A tyrosine, one of a pair sitting side by side on a beta strand, is the landmark of our site. It belongs to a lipoprotein from Flavobacterium, with this sequence: MKKIFFLLSLLLVLTSCNLDDEPKNEYVLLPVEDVVMPTEFNINEVNPILIKYRRPTTCHLYNGLYYNAEDYTRTVAISFVKLNENNCLDASEEGPYEVYLNFKPTEITTYHFKFWLGVNSDGQDEFLEYDVEVN

We start from a minibinder of 64 residues: NEDDKLKYEATREEKIKDGIKYYEGIIIATKGGLKNLFIFKYKDKERHLKEMKMMIEDLPAEFQ

No affinity experiment backs any of this; the structures and the outcomes are all predictions. Each variant carries mutations on the best binder so far, which I'll call the template. At first that is the starting design, which has no reliable placement on the target.

We begin with arginine 47 to phenylalanine and methionine 54 to tyrosine, both on the binder's helix, with no contacts we can assign. With this pair on the binder, predicted binding is down against the template. The two aromatic rings bring no settled complex, so contacts can't tell us why.

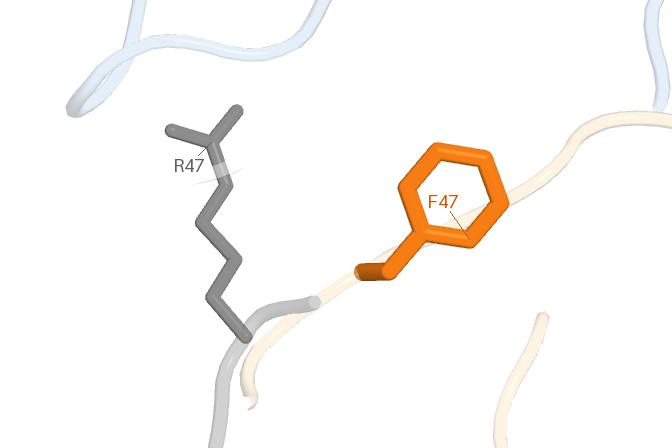
Arginine 47 to phenylalanine, with the old binder overlaid on the new pose, the old side chain gray and the new orange; target residues, blue when drawn, are out of range here. In every panel, a dashed line is a polar contact in that particular model; only those that persist from model to model count as bonds in the text.

Next is isoleucine 39 to phenylalanine, on the binder's third strand, again with no known partner. Predicted affinity goes down. The placement stays uncertain, and we have no trustworthy contacts to explain the drop.

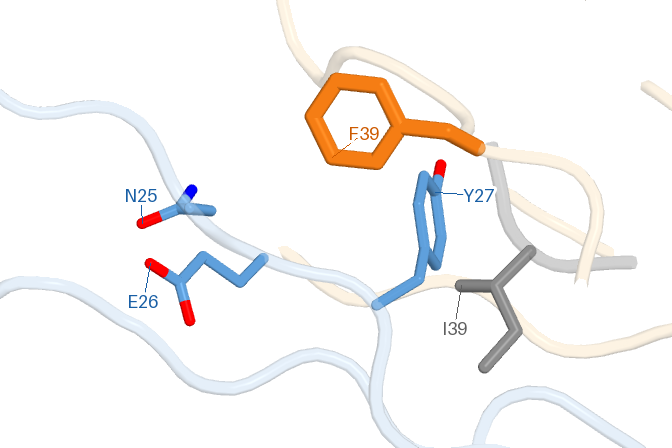
Isoleucine 39 to phenylalanine, old binder overlaid on the new pose, with target Asn25, Glu26 and Tyr27.

Now take tyrosine 42 to valine on that strand, with glutamate 51 to aspartate on the helix. Neither has a defined contact yet. Modelled binding strength seems lower than for the template. Both side chains shrink, but without a credible complex we can't blame either.

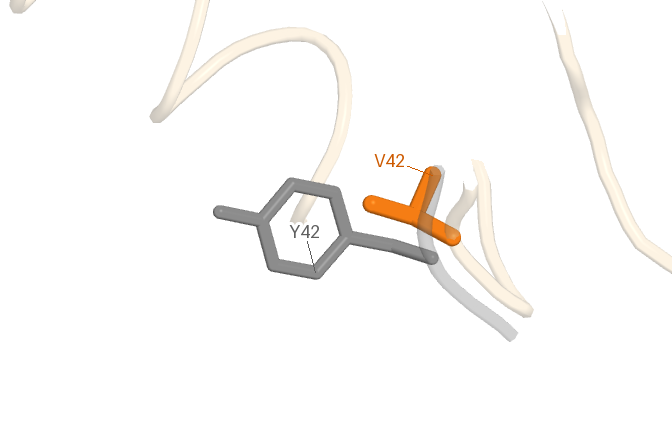
Tyrosine 42 to valine, old binder overlaid on the new pose, with no target residue in range.

Arginine 47 to isoleucine swaps a charge on the still unplaced helix for a branched hydrocarbon. So here's the deal: it is predicted to bind worse. The binder again finds no definite seat, and the cause stays open.

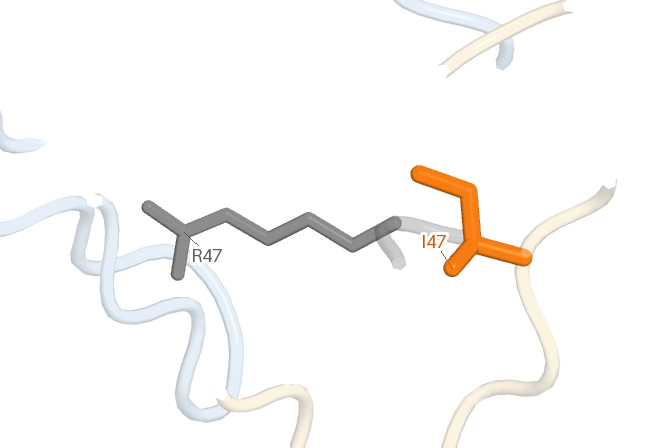
Arginine 47 to isoleucine, old binder overlaid on the new pose, with no target residue near enough to draw.

Then come lysine 35 to threonine on the third strand and methionine 54 to glutamate on the helix, neither with established partners. The predicted outcome is a large gain of affinity. We now have a well-defined complex: binder Thr35 makes a backbone-to-backbone hydrogen bond with target Asn63, and binder Glu54 rests against target Thr106 and hydrogen-bonds to it. Threonine may steady the strand while glutamate anchors the helix, though we can't divide the credit. Both mutations go into the template.

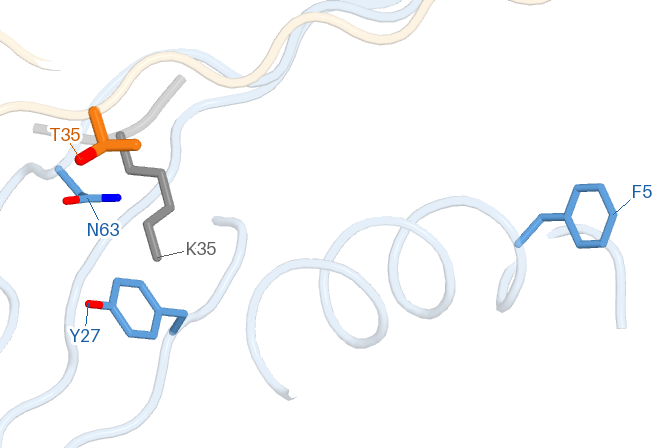
Lysine 35 to threonine, with target Phe5, Tyr27 and Asn63.

Consider tyrosine 42 to arginine together with glutamate 62 to histidine. The tyrosine lies against target Ala69 and Asp71, hydrogen-bonding to the Asp71 backbone and to Arg74. The glutamate, late in the helix, touches target Asn102 and bonds to its backbone. With these on the binder, predicted binding is far down, and the defined placement is gone. An arginine near target Arg74 could be repelled, but this pair doesn't isolate the cause.

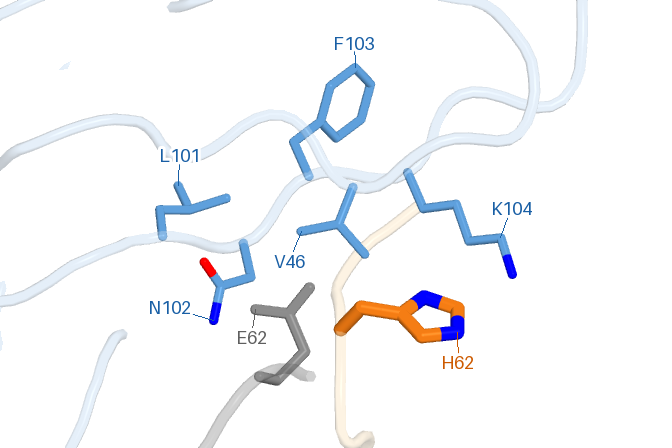
Glutamate 62 to histidine, with target Val46, Leu101, Asn102, Phe103 and Lys104.

Glutamate 54 to glutamine removes the charge from the side chain bonded to target Thr106. Predicted affinity goes down. Glutamine still touches Thr106 but loses the hydrogen bond, and the bonds from binder Lys50 to Thr106 and binder Glu62 to target Asn102 go too. The carboxylate, a stronger acceptor, probably helps hold the helix in position.

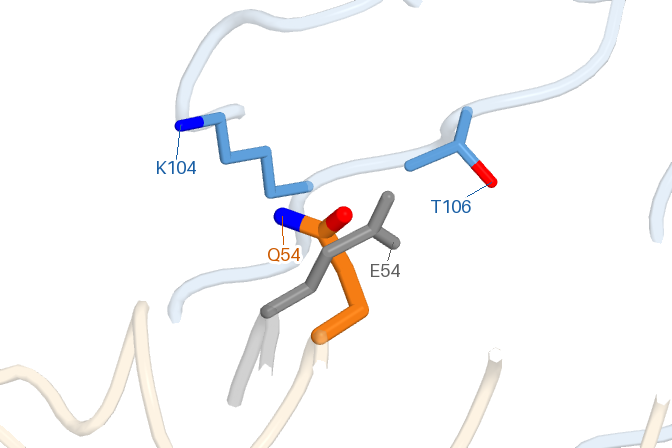
Glutamate 54 to glutamine, with target Lys104 and Thr106.

One helical turn along, aspartate 58 to asparagine neutralizes a residue that forms a salt bridge with target Lys104. Computed binding strength seems far lower than for the template, and no dependable complex remains. Since the two side chains are nearly the same shape, the charge is likely what matters.

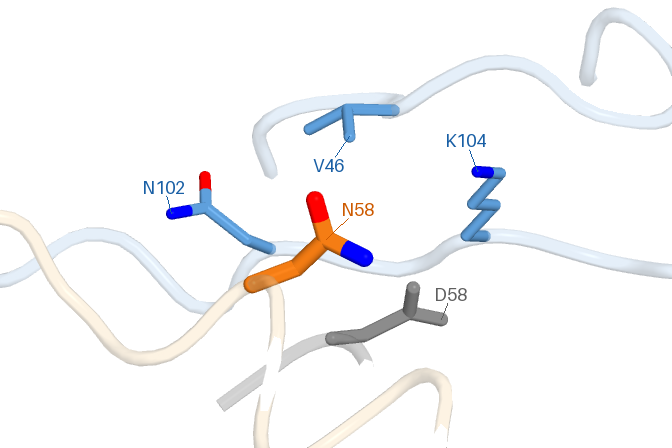
Aspartate 58 to asparagine, with target Val46, Asn102 and Lys104.

Alanine 61 to leucine enlarges a helix residue whose only contact is a hydrogen bond from its backbone to target Asn102. This one is expected to bind the target better. Leucine keeps that bond and reaches Val46 on a target loop, plausibly burying nonpolar surface that a methyl group can't cover. Leu61 joins the template.

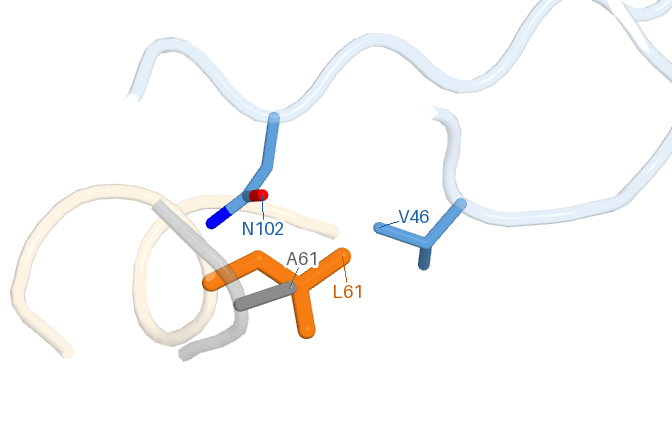
Alanine 61 to leucine, with target Val46 and Asn102.

Now we pair arginine 47 to aspartate with glutamate 54 to glycine. The arginine touches target Asp71 and Tyr72, bonds to the Asp71 backbone and forms a salt bridge with Glu107, though it sits near Arg74. The glutamate holds target Thr106. The prediction is a large loss of affinity, with no clear docking. Aspartate may repel the target's acids and glycine may loosen the helix; either could be responsible.

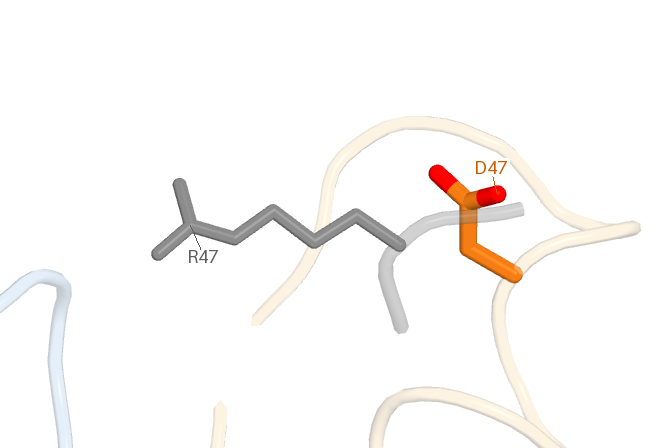
Arginine 47 to aspartate, old binder overlaid on the new pose, with no target residue in range.

Tyrosine 42 to asparagine replaces the ring that, in this template, covers target Ala69, Glu70 and Asp71 and hydrogen-bonds to Asp71 and Arg74. With asparagine on the binder, predicted binding is sharply down. It only grazes Asp71, and binder Leu61 slips off target Val46. The lost packing or the lost hydrogen bonds could explain it.

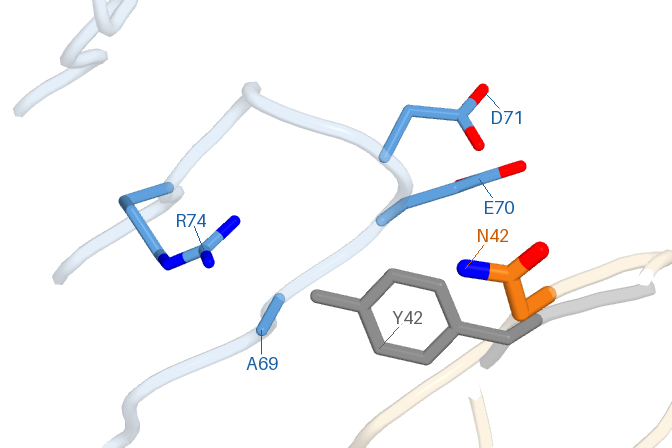
Tyrosine 42 to asparagine, with target Ala69, Glu70, Asp71 and Arg74.

Tyrosine 42 to phenylalanine starts from the same contacts and removes just the hydroxyl. Predicted affinity stays about the same. Phenylalanine gives up the hydrogen bonds but still covers target Ala69, Glu70 and Asp71, so the ring appears to do most of the work. The template keeps tyrosine.

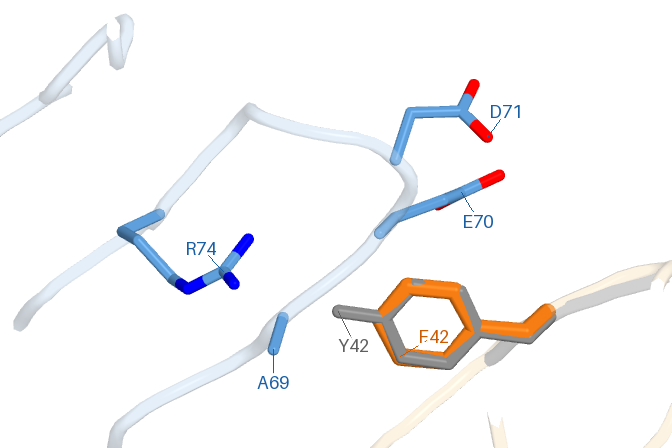
Tyrosine 42 to phenylalanine, with target Ala69, Glu70, Asp71 and Arg74.

Threonine 35 to tryptophan changes the residue whose backbone pairs with target Asn63. Modelled binding strength seems much lower than for the template. The backbone bond survives and the indole leans on target Tyr27 and Asn63, but the binder shifts. Making room for that bulk may disturb the fit elsewhere.

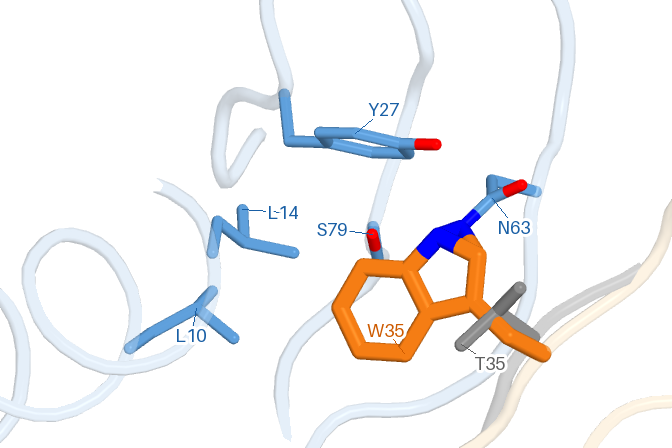
Threonine 35 to tryptophan, with target Leu10, Leu14, Tyr27, Asn63 and Ser79.

On the same strand we have leucine 37 to lysine. The leucine touches target Leu14 and Tyr66, while its backbone pairs with Leu65 and Tyr67. Here's the deal: the variant is predicted to bind about the same. Lysine drops the side-chain packing and keeps the pairing, suggesting that the backbone matters more here. Leucine stays in the template.

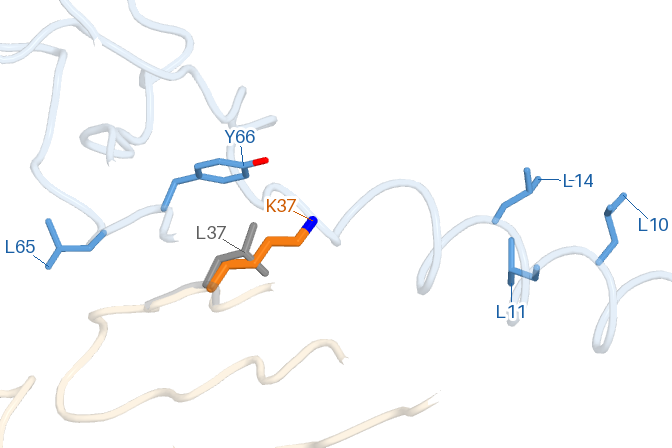
Leucine 37 to lysine, with target Leu10, Leu11, Leu14, Leu65 and Tyr66.

Isoleucine 28 to proline takes us to the binder's second strand, where the isoleucine touches target Leu14. The predicted outcome is a large loss of affinity, and the binder can't be placed with confidence. Proline lacks a backbone NH and fits strands poorly, so it may damage the binder's own sheet.

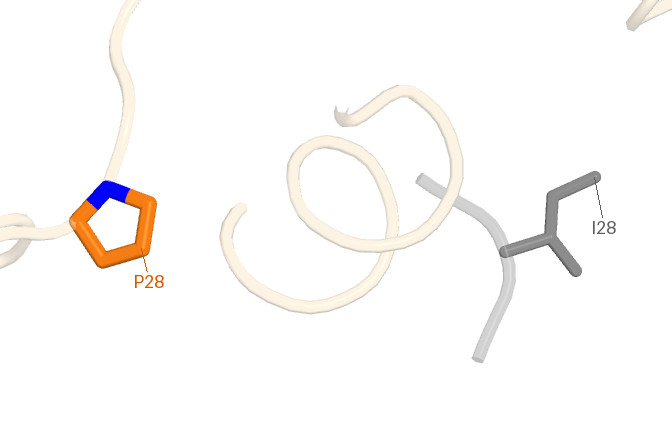
Isoleucine 28 to proline, old binder overlaid on the new pose, with no target residue near enough to draw.

Isoleucine 28 to valine trims one carbon from that same neighbor of target Leu14. With valine on the binder, predicted binding is flat, and the template is unchanged. Valine makes no consistent target contact, so this position probably serves mainly to support the strand.

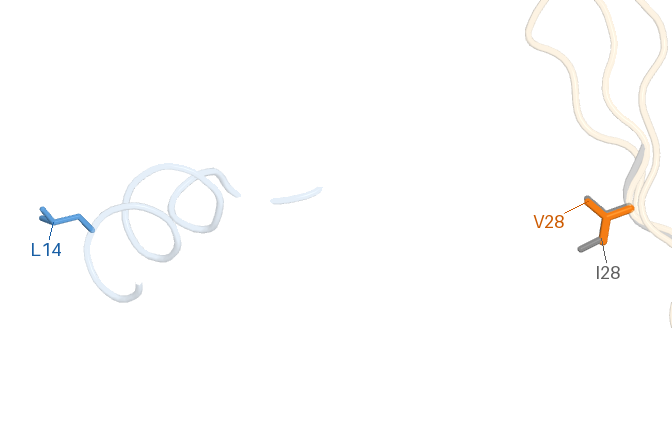
Isoleucine 28 to valine, with target Leu14.

Next, leucine 37 to phenylalanine comes with glutamate 54 to tyrosine. The old side chains meet target Leu14 and Tyr66, and Thr106, respectively. Predicted affinity goes far down. Binder Phe37 keeps only its backbone pairing, and Tyr54 touches target Thr106 without a hydrogen bond. Binder Lys50 also loses its bond there, and Leu61 lets go of target Val46 and Asn102. New contacts with target Asn63, Gly64 and Asp71 don't compensate. A disturbed helix would fit what glutamine did at 54, although the phenylalanine may contribute.

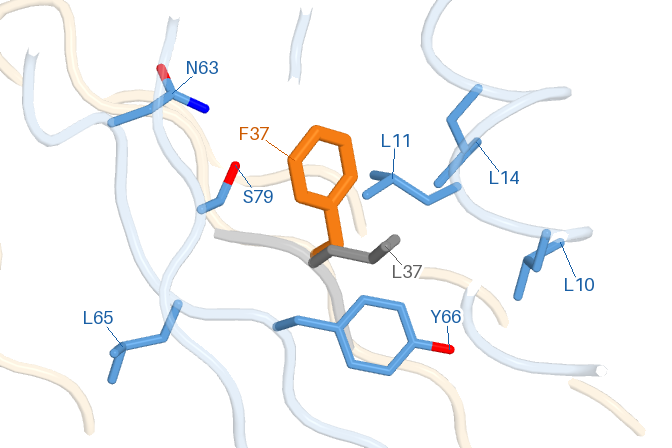
Leucine 37 to phenylalanine, with target residues including Leu10, Leu14, Leu65 and Tyr66.

Phenylalanine 38 to lysine changes the third-strand residue that lies against target Tyr67, our landmark tyrosine. Computed binding strength seems far lower than for the template, with no convincing complex. A flexible, charged chain is presumably a poor substitute for ring-against-ring packing.

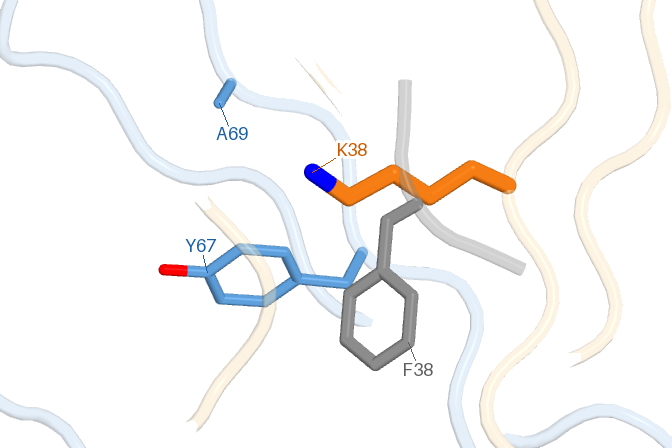
Phenylalanine 38 to lysine, with target Tyr67 and Ala69.

Glutamate 62 to histidine now appears alone, replacing the side chain that touches target Asn102 and bonds to its backbone. This variant is predicted to bind the target better, and it becomes the template. Histidine merely brushes target Leu101 and Asn102, so the contacts don't explain the gain. It does point to the arginine at 42 as the likelier problem in the earlier pair.

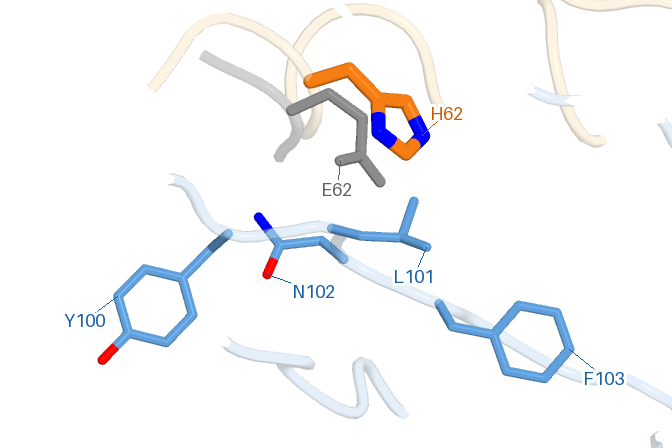
Glutamate 62 to histidine, with target Tyr100, Leu101, Asn102 and Phe103.

That is our best design overall, predicted to bind far better than the start. It carries lysine 35 to threonine, methionine 54 to glutamate, alanine 61 to leucine and glutamate 62 to histidine: NEDDKLKYEATREEKIKDGIKYYEGIIIATKGGLTNLFIFKYKDKERHLKEMKEMIEDLPLHFQ

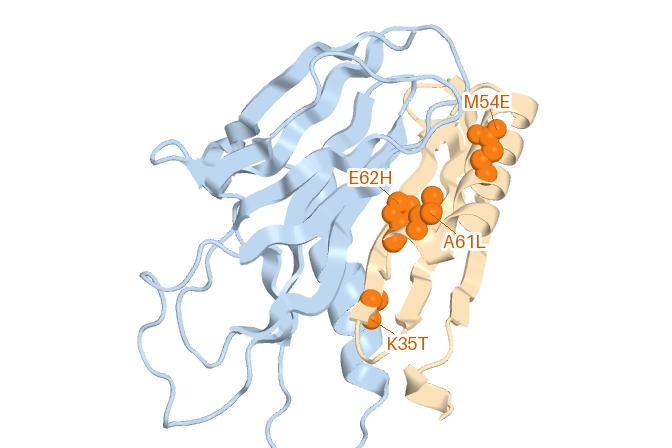
The whole final complex, target pale blue and binder pale orange, with side chains that differ from the start as orange spheres.

So what does this target want? The predictions favor a binder strand that pairs, backbone to backbone, with the target from Asn63 to Ala69. On that binder strand they favor a compact threonine at 35, phenylalanine at 38 against target Tyr67, and an aromatic ring at 42, hydroxyl optional. Position 37 accepts leucine or lysine, and 28, on the second strand, takes isoleucine or valine.

On the binder's helix, they favor glutamate at 54 for target Thr106, aspartate at 58 for target Lys104, leucine at 61 for target Val46, and histidine over glutamate at 62. Binder Arg47 and Glu51 form modelled salt bridges with target Glu107 and Arg74, though neither is tested alone in the docked complex. What the predictions disfavor is bulk at 35, proline at 28, losing the ring at 38 or 42, and neutralizing the acid at 54 or 58.